Q: The target is the rhodanese domain-containing protein from Dikarya, and the binder is a nanobody.
Target sequence: MANVSDLKYITVATLREWLKKGKSASNDKFAIVDVRDSDYAGGHIKGCLHFPSGNFYNSLSELKDTLVQRNARDVVIHCAMSQSRAPKAALTFMKETAGLEHPFRVWVLKGGFTKWVMEYGEDSEVTEDYDRRFWDDDY
Starting nanobody sequence: DVQLQESGGGLVQAGGSLRLSCAASGSIDNFIKLGWWRQAPGKEREFVARIFLNGDIRLADSVKGRFTISIDSAENTLALQMNRLKPEDTAVYYCFALRSRRYWGQGTQVTVSS

Folding the sequences together gives this model.
């Protein structure tokens, strides 16, 4: 049974390297799952799948099918800060995919999209739809 | 819909202190960042301070060393501690919070007499 002590974390720097390389540290395909809800704004990580946390459990079948179809072995889950929604989503995903023929390595992105956008928001190779005005303190 | 309500404004002598509070409808933990702007008579609204929920803080240069911004999750409030107040700090102070967009409070008047 998965619990919070089973959660593994990935840094924004490591995930950026995966995006640039096109493969995870295990040399496998990976996917990024953004679970932000109404705060899904100001941009997102390039190529992420958006599965809002408020409906995450009900959309798990669709997410699993998408990940299997893409042959993704590593799944990186994040929200805005990765302090609550993303850990909960990761635990739910781990519990509901345990024992499947398609095993997954699940990661929580440390710092969430907020950390990502502060470091890499203006890098269009890894960030899509960046909105400077949304994040800028002077607007 | 998010509603923000400021309190703690008033009249204070130069050199004095005030503490502003901002109460939010719903959990303050649901926002990306929160902060304060101010508008003096005849001037445009200007940035004062903001805090990300992870504790990352930015202050305007004009208030650095004098103002402190904080979140009290237990009280579900944002606070602005203002010390060593100057007459040029006189303004209406607005709370803001960011989630899908910026939400604004109604403002609270701060007046600093010389």
């Amino acid at each position: 049974m998965a619990n919070v002590s089973d959660l593994k974390y990935i840094t924004v720097a490591t995930l950026r390297e995966w995006l640039k390389k096109g493969k995870s540290a295990s040399n496998d395909k990976f996917a990024i799952v953004d679970v932000r809800d109404s705060d899904y704004a100001g941009g997102h990580i390039k190529g992420c799948l958006h599965f809002p946390s408020g409906n995450f459990y009900n959309s798990l079948s669709e997410l699993k099918d998408t990940l299997v179809q893409r042959n993704a072995r590593d799944v990186v889950i994040h929200c805005a800060m990765s302090q609550s929604r993303a850990p909960k989503a990761a635990l739910t995903f781990m519990k509901e995919t345990a024992g499947l023929e398609h095993p997954f390595r699940v990661w929580v992105l440390k710092g969430g999209f907020t950390k990502w956008v502060m470091e890499y928001g203006e890098d269009s190779e890894v960030t899509e739809d960046y909105d400077r005005r949304f994040w800028d303190d002077d607007y | 819909d998010v509603q923000l309500q400021e309190s703690g404004g008033g009249l204070v002598q130069a050199g004095g202190s005030l503490r502003l509070s901002c109460a939010a409808s719903g959990s303050i933990d649901n926002f990306i960042k929160l902060g304060w702007w101010r508008q003096a008579p005849g001037k445009e609204r200007e940035f004062v301070a903001r805090i990300f929920l992870n504790g990352d803080i930015r202050l305007a240069d004009s208030v650095k060393g004098r103002f402190t911004i904080s979140i009290d999750s237990a009280e579900n409030t944002l606070a602005l501690q203002m010390n060593r107040l100057k007459p040029e700090d006189t303004a209406v102070y607005y709370c803001f919070a960011l989630r899908s967009r910026r939400y604004w409070g109604q403002g609270t008047q701060v007046t600093v007499s010389s």
What do the claims about binding rest on?

A: Every structure and every outcome discussed here is computed; none has been measured.

Q: Then the first step. Residues are numbered straight along each chain. The binder's Arg102, in CDR3, packs against the target's Tyr139 and hydrogen-bonds to the backbone of Asp136 and Tyr139. Suppose R102L were introduced into the binder. What would happen to its binding?

A: It would probably weaken, and by a wide margin. With Leu102 the model no longer settles on a dependable placement, so there are no new contacts to read. A likely reason is that leucine is greasy and uncharged, and its side chain cannot make the hydrogen bonds arginine made. The starting design remains the current lead.

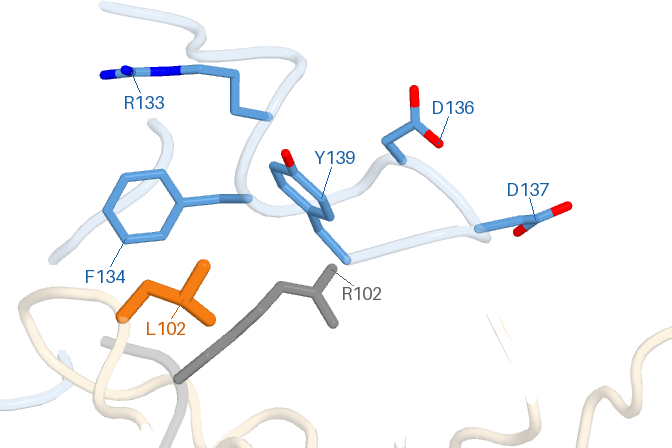
Close-up of R102L, with the old side chain in gray, the new one in orange and the target's residues, including Asp136, Asp137 and Tyr139, in blue. These views use one predicted model apiece and draw its polar contacts as dashes; the text follows the consensus of the predictions, so the two can differ.

Q: The next step pairs two replacements in CDR1, I28T/D29S. Neither Ile28 nor Asp29 has a steady contact with the target. How would you describe the impact of I28T/D29S on binding?

A: Positive, most likely; the predicted gain is plain. Thr28 still touches nothing steadily, and Ser29 only grazes the target's Ser38. The clearer changes are in their neighbours: the binder's Asn30 now packs against Asp39 and hydrogen-bonds to Arg85, and its Arg99 packs against Ser38. Losing the negative charge of Asp29 near the target's acidic Asp39 may help, but the two replacements came together and neither can be given the credit. Both are carried forward in the new current lead.

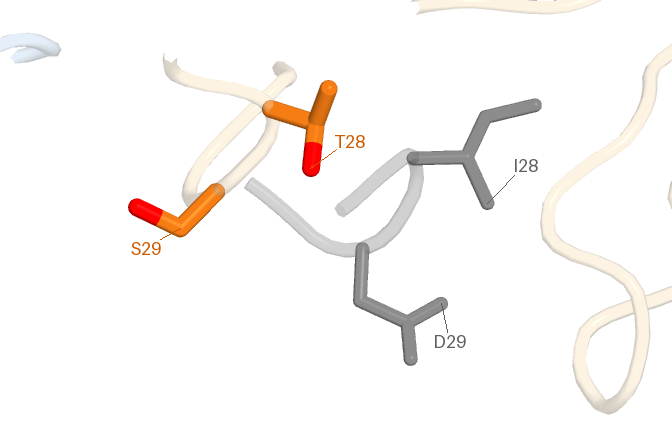
Close-up of I28T/D29S, with the old binder laid onto the new pose and no target residue near enough to be drawn.

Q: Now Arg99 in CDR3, which in the current lead packs against the target's Ser38 and Asp39. Does R99I cost us anything in binding to the target?

A: Yes, binding is predicted to be lost, and heavily. No trustworthy pose emerges with Ile99, so its contacts cannot be described. Isoleucine has no positive charge to offer beside Asp39, which is the probable difficulty. Arg99 stays.

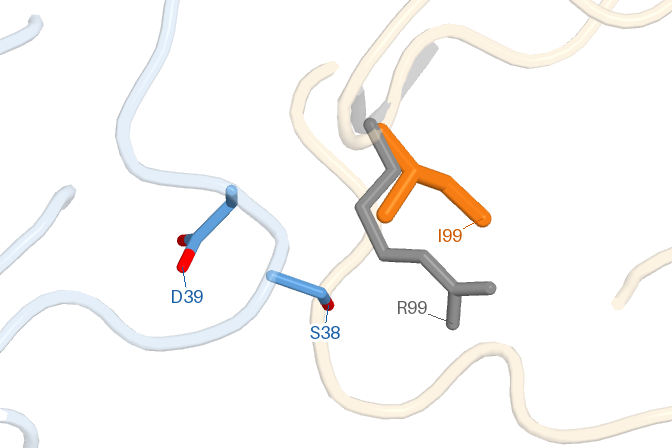
Close-up of R99I beside the target's Ser38 and Asp39.

Q: The following step changes two loops at once, N30Y/F52Y. Asn30, in CDR1, packs against the target's Asp39 and hydrogen-bonds to Arg85; Phe52, in CDR2, packs against Met81 and Thr114. Suppose both were introduced into the binder. What would happen to its binding?

A: It would likely improve, again plainly. Tyr30 packs against Asp37, Asp39 and Arg85, a wider footing than Asn30 had, while Tyr52 keeps the contacts of Phe52 with Met81 and Thr114. The larger aromatic side chain at position 30 probably accounts for the added contact there. How much of the gain belongs to each replacement is not separated. Both go into the new current lead.

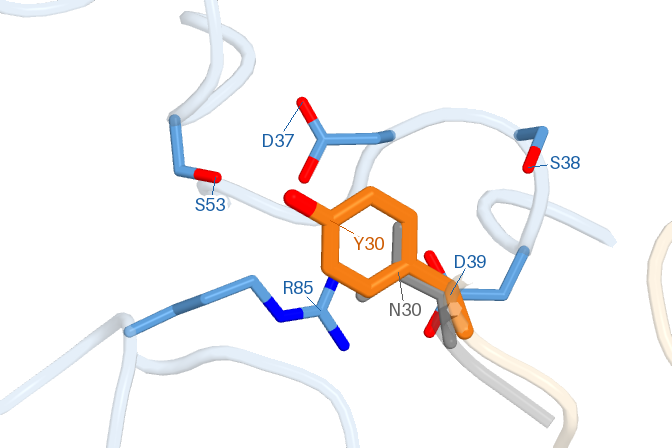
Close-up of N30Y, with the target's Asp37, Asp39 and Arg85 among the residues drawn.

Q: Next is Arg50 in CDR2, which packs against the target's Asp137 and forms a salt bridge with it. How would you describe the impact of R50N on binding?

A: Negative, most likely, and the predicted loss is large. The model finds no reliable way to seat the binder with Asn50. Asparagine is polar but carries no charge, so it cannot replace the salt bridge to Asp137, and that is the likely cause. The current lead keeps Arg50.

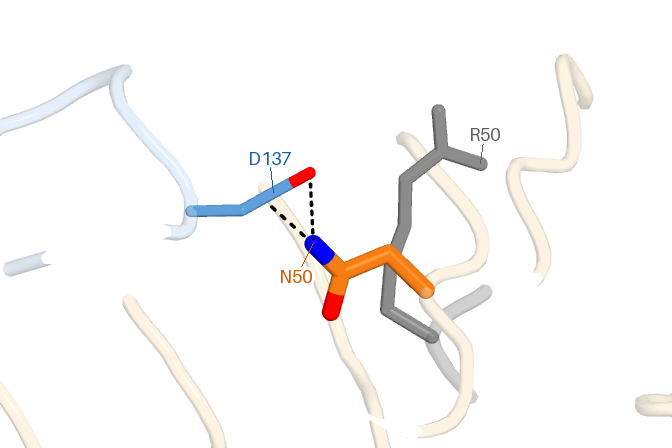
Close-up of R50N beside the target's Asp137.

Q: R99I comes up again, this time on the current lead with Tyr30 and Tyr52 in place. Here Arg99 hydrogen-bonds to the target's Ser38 and packs against both Ser38 and Asp39. Does R99I cost us anything in binding to the target?

A: Yes, binding is predicted to weaken, though less severely than when the same replacement was tried on the earlier lead. This time a pose can be read: Ile99 still packs against Ser38, but the hydrogen bond and the contact with Asp39 are gone. That fits the idea that a greasy side chain is a poor partner for this polar, acidic spot. The current lead is unchanged.

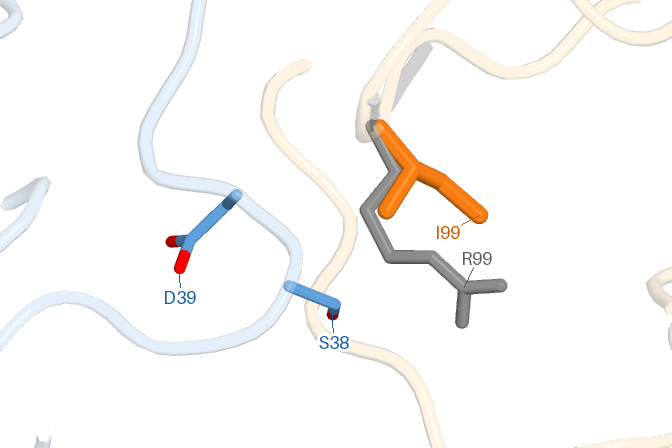
Close-up of R99I in the later design, with the target's Ser38 and Asp39.

Q: What about a polar ring at the same position? Arg99 has the same contacts with Ser38 and Asp39 as in the last step. Suppose R99H were introduced into the binder. What would happen to its binding?

A: It would probably weaken, by a plain amount. His99 keeps the hydrogen bond to Ser38 and still packs against Ser38 and Asp39. Elsewhere, the binder's Leu53 gains a contact with Met81 while Tyr30 loses its contact with Asp37. These changes do not clearly explain the result; histidine's smaller size and less dependable positive charge may contribute. Arg99 stays again.

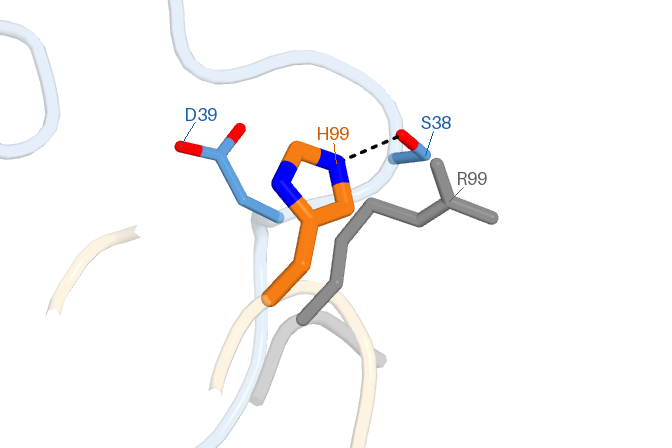
Close-up of R99H beside the target's Ser38 and Asp39.

Q: The next step is a pair, R58K/R102I. Arg58, in CDR2, packs against the target's Asp137 and forms salt bridges with Asp137 and Asp138. Arg102, in CDR3, hydrogen-bonds to the backbone of Asp136. How would you describe the impact of R58K/R102I on binding?

A: Negative, most likely, and strongly so. Neither new side chain has a position that can be trusted. Lys58 keeps the positive charge, whereas Ile102 gives up both charge and hydrogen bonding, so position 102 is the likelier source of trouble, in line with the earlier R102L. Still, the pair was tried only together, and the effect of R58K alone is unknown. Neither is carried forward.

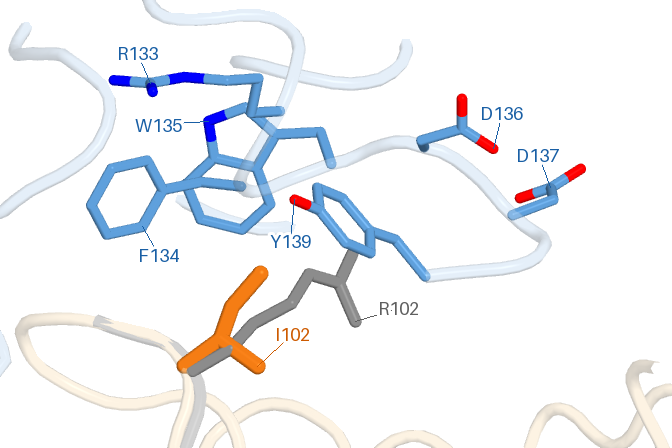
Close-up of R102I, with the target's Asp136, Asp137 and Tyr139 among the residues drawn.

Q: Another pair includes Arg58, with its salt bridges to the target's Asp137 and Asp138: R58F/R101K. Arg101, in CDR3, makes only marginal contact with Phe134. Does R58F/R101K cost us anything in binding to the target?

A: Yes, a large loss of binding is predicted, and the model gives no firm pose. Phe58 is aromatic but uncharged, so it cannot form salt bridges with the two aspartates; that is the more likely problem, since Lys101 preserves the charge of a residue that touched little. The step does not prove the split. The current lead keeps both arginines.

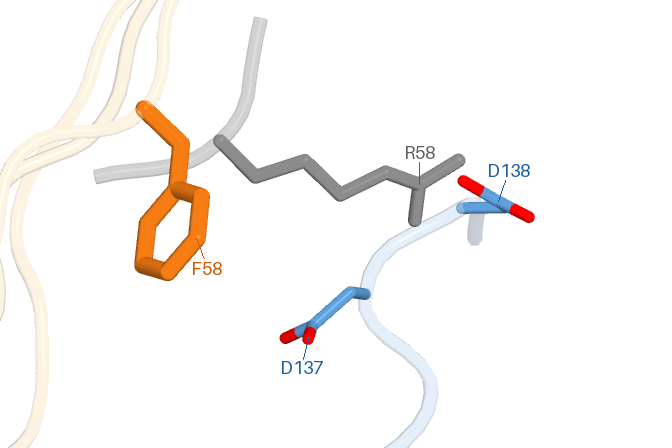
Close-up of R58F beside the target's Asp137 and Asp138.

Q: Then two replacements within CDR2, R50I/N54L. Arg50 holds its salt bridge with the target's Asp137, and Asn54 packs against Met81. Suppose both were introduced into the binder. What would happen to its binding?

A: It would probably weaken greatly. The placement becomes too uncertain to assign contacts to Ile50 or Leu54. Ile50 removes the charge facing Asp137, as Asn50 did in the earlier single replacement, so it is the likelier culprit. Whether Leu54 would suit Met81 by itself remains open. Both replacements are dropped.

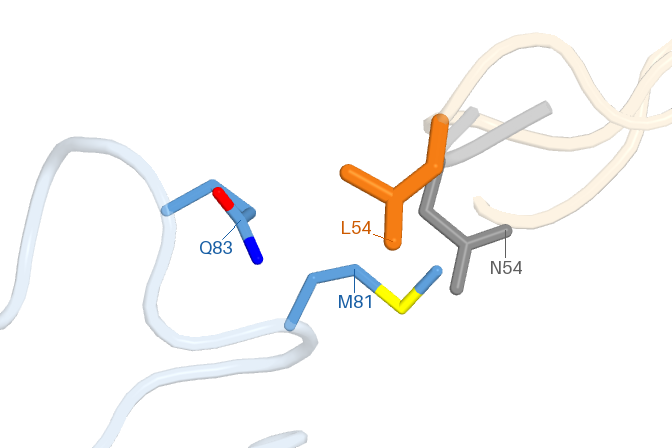
Close-up of N54L, with the target's Met81 and Gln83.

Q: CDR1 is next, with Y30Q/K33S. Tyr30 packs against the target's Asp37, Asp39 and Arg85. Lys33 hydrogen-bonds to the backbone of Trp135 and forms a salt bridge with Asp137. How would you describe the impact of Y30Q/K33S on binding?

A: Negative, most likely, by a large margin. No pose is firm enough to show what Gln30 or Ser33 would touch. The pair removes an aromatic ring at one position and a positive charge at the other, and either loss could plausibly hurt. Their shares cannot be separated here, and the current lead stands.

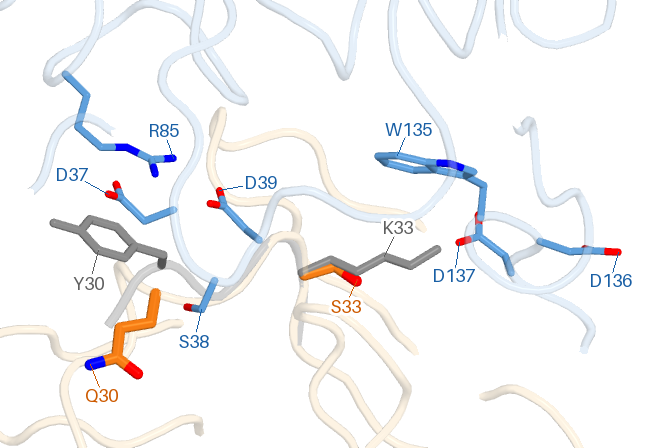
Close-up of Y30Q/K33S, with the variant laid onto the earlier design's pose and the target's Asp39, Arg85, Trp135 and Asp137 among the residues drawn.

Q: Back in CDR3, the step is L98I/R101N. Leu98 packs against the target's Phe134, which Arg101 only brushes. Does L98I/R101N cost us anything in binding to the target?

A: Yes, binding is predicted to drop sharply, with no dependable pose for the variant. The old contacts do not explain so large a loss: Ile98 is as greasy as leucine and similar in size, and Arg101 had little contact to lose. The shape of the side chain at 98 or the charge at 101 might matter, but neither is isolated. Leu98 and Arg101 are retained.

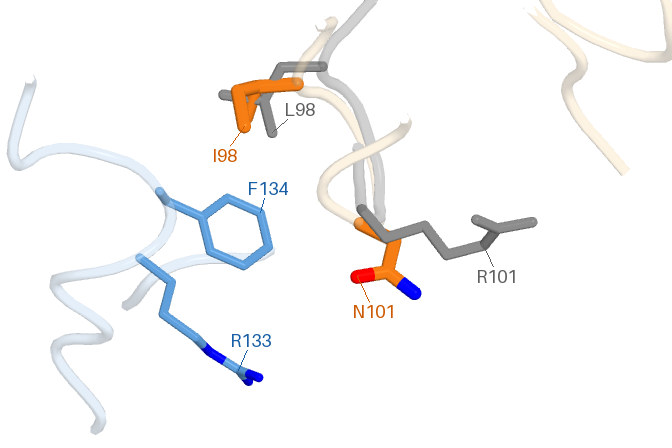
Close-up of L98I/R101N beside the target's Arg133 and Phe134.

Q: The next pair is K33R/N54Y. Lys33 has its salt bridge with the target's Asp137 and its hydrogen bond to the backbone of Trp135; Asn54 packs against Met81. Suppose both were introduced into the binder. What would happen to its binding?

A: It would probably weaken, and severely. The model cannot place Arg33 or Tyr54 with any assurance. Arg33 keeps the positive charge, so loss of charge is not the explanation. Both new side chains are larger than the old ones, and crowding is possible, but the blame cannot be assigned to either. The current lead keeps Lys33 and Asn54.

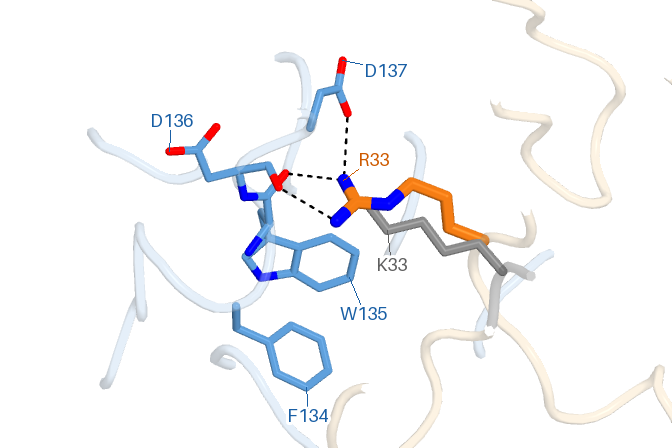
Close-up of K33R, with the target's Trp135, Asp136 and Asp137 among the residues drawn.

Q: Tyr30 is now tested alone. It packs against the target's Asp37, Asp39 and Arg85. How would you describe the impact of Y30M on binding?

A: Negative, most likely, to a plain but not drastic degree. Met30 makes no steady contact with the target, so all three of tyrosine's contacts disappear. Methionine is flexible and greasy, without an aromatic ring or a hydroxyl, and probably suits this charged patch less well. Tyr30 remains in the current lead.

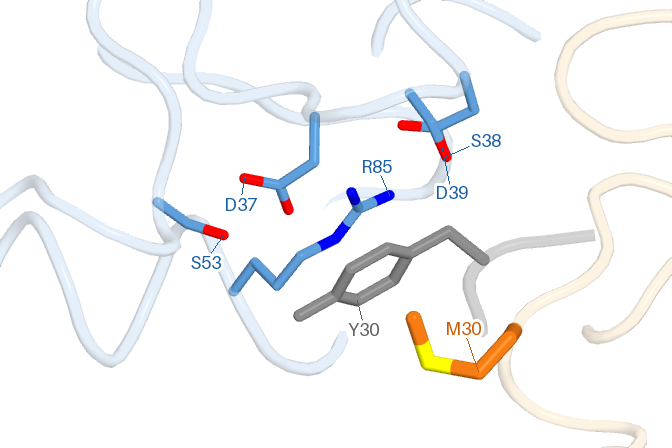
Close-up of Y30M, with the target's Asp37, Asp39 and Arg85 among the residues drawn.

Q: One more replacement at Arg99, which hydrogen-bonds to the target's Ser38 and packs against Ser38 and Asp39. Does R99L cost us anything in binding to the target?

A: Yes, a large loss is predicted. Leu99 still packs against Asp39 but loses both the packing and the hydrogen bond at Ser38. As with isoleucine, an uncharged, greasy side chain is probably a poor match for this polar site. Arg99 is kept.

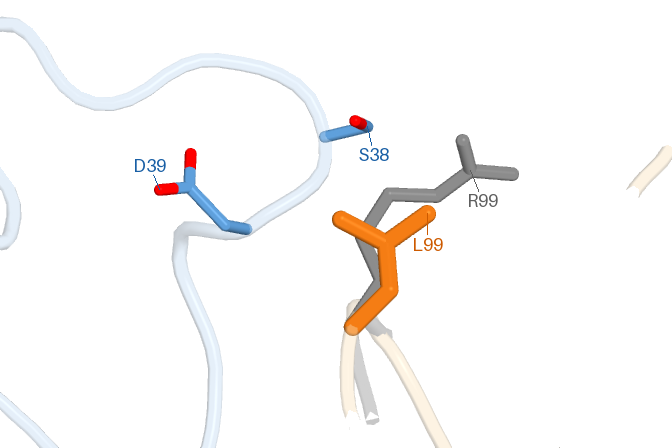
Close-up of R99L beside the target's Ser38 and Asp39.

Q: Its neighbour in CDR3, Ser100, lies at the edge of contact with the target's Ser38, Ala41 and Phe134. Suppose S100N were introduced into the binder. What would happen to its binding?

A: It would likely improve, by a plain amount. Asn100 has the same light contacts with Ser38, Ala41 and Phe134, so the contacts do not account for the gain. Asparagine is a little larger and still polar, which this spot evidently tolerates in the model. S100N is carried forward, giving a new current lead.

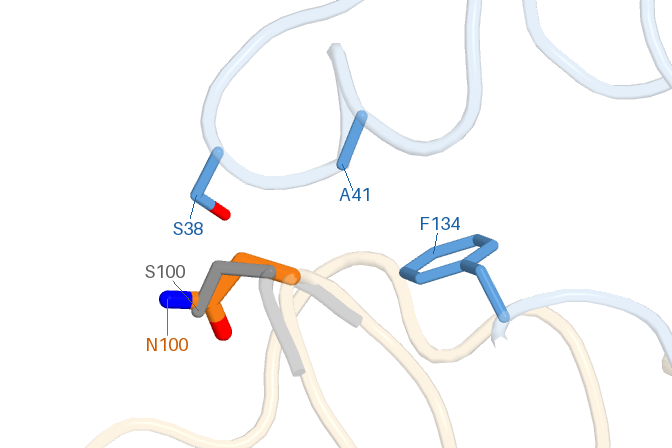
Close-up of S100N beside the target's Ser38, Ala41 and Phe134.

Q: And a much larger side chain there? Asn100 has only those light contacts with Ser38, Ala41 and Phe134. How would you describe the impact of N100W on binding?

A: Negative, most likely, and the predicted loss is large. With Trp100 the binder has no settled position on the target. Tryptophan is far bulkier than serine or asparagine, so crowding is a reasonable inference. Asn100 stays.

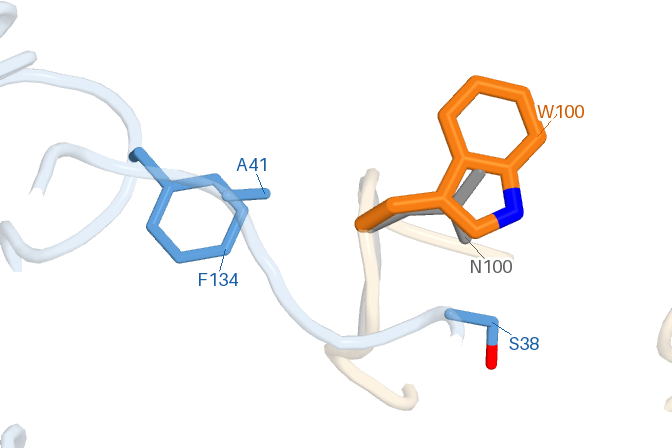
Close-up of N100W beside the target's Ser38, Ala41 and Phe134.

Q: Which design is best overall, and how does it compare with the start?

A: It is the lead carrying I28T, D29S, N30Y, F52Y and S100N. Its predicted binding is far better than that of the starting design, though confidence in the modelled interface is only moderate.
Final nanobody sequence: DVQLQESGGGLVQAGGSLRLSCAASGSTSYFIKLGWWRQAPGKEREFVARIYLNGDIRLADSVKGRFTISIDSAENTLALQMNRLKPEDTAVYYCFALRNRRYWGQGTQVTVSS

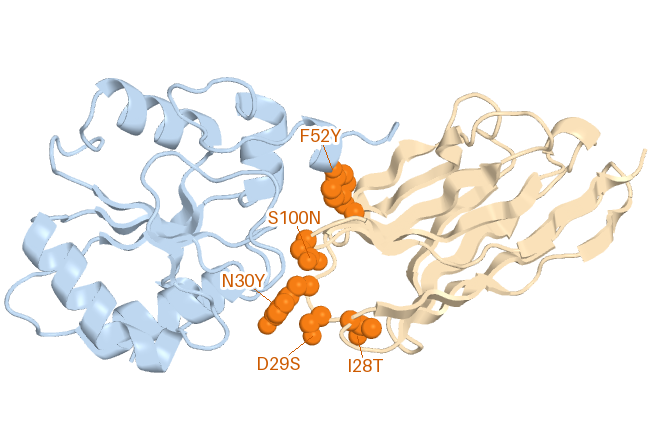
The whole final complex, with the target in pale blue, the binder in pale orange and the side chains that differ from the start as orange spheres.

Q: What, then, does this target want from a binder?

A: The predictions favor positive charge facing the target's acidic tail. Arg50 and Arg58 pair with Asp137, and Arg58 also reaches Asp138. Losing the charge at 50 is predicted to be costly even as a single replacement; at 58 the evidence comes only from pairs. Lys33 joins this cluster, but its two replacements were also paired, so keeping lysine is the cautious choice. At 102, the predictions favor an arginine that can hydrogen-bond to the target's backbone over a greasy side chain.

Around Ser38 and Asp39, they favor arginine at 99: isoleucine, leucine and histidine all do worse. At 30, a tyrosine resting against Asp37, Asp39 and Arg85 is favored over methionine. Position 100 accepts a small polar side chain, with asparagine preferred to serine and tryptophan disfavored.

The greasy contacts matter too. Leu98 meets Phe134, Ile32 meets Asp39, Phe134 and Trp135, and Tyr52 meets Met81 and Thr114. Leu98 is best left alone, although its only replacement was paired; Ile32 was never varied, and the benefit of tyrosine over phenylalanine at 52 is unproven. What to avoid, above all, is giving up positive charge opposite the aspartates or forcing bulk into position 100.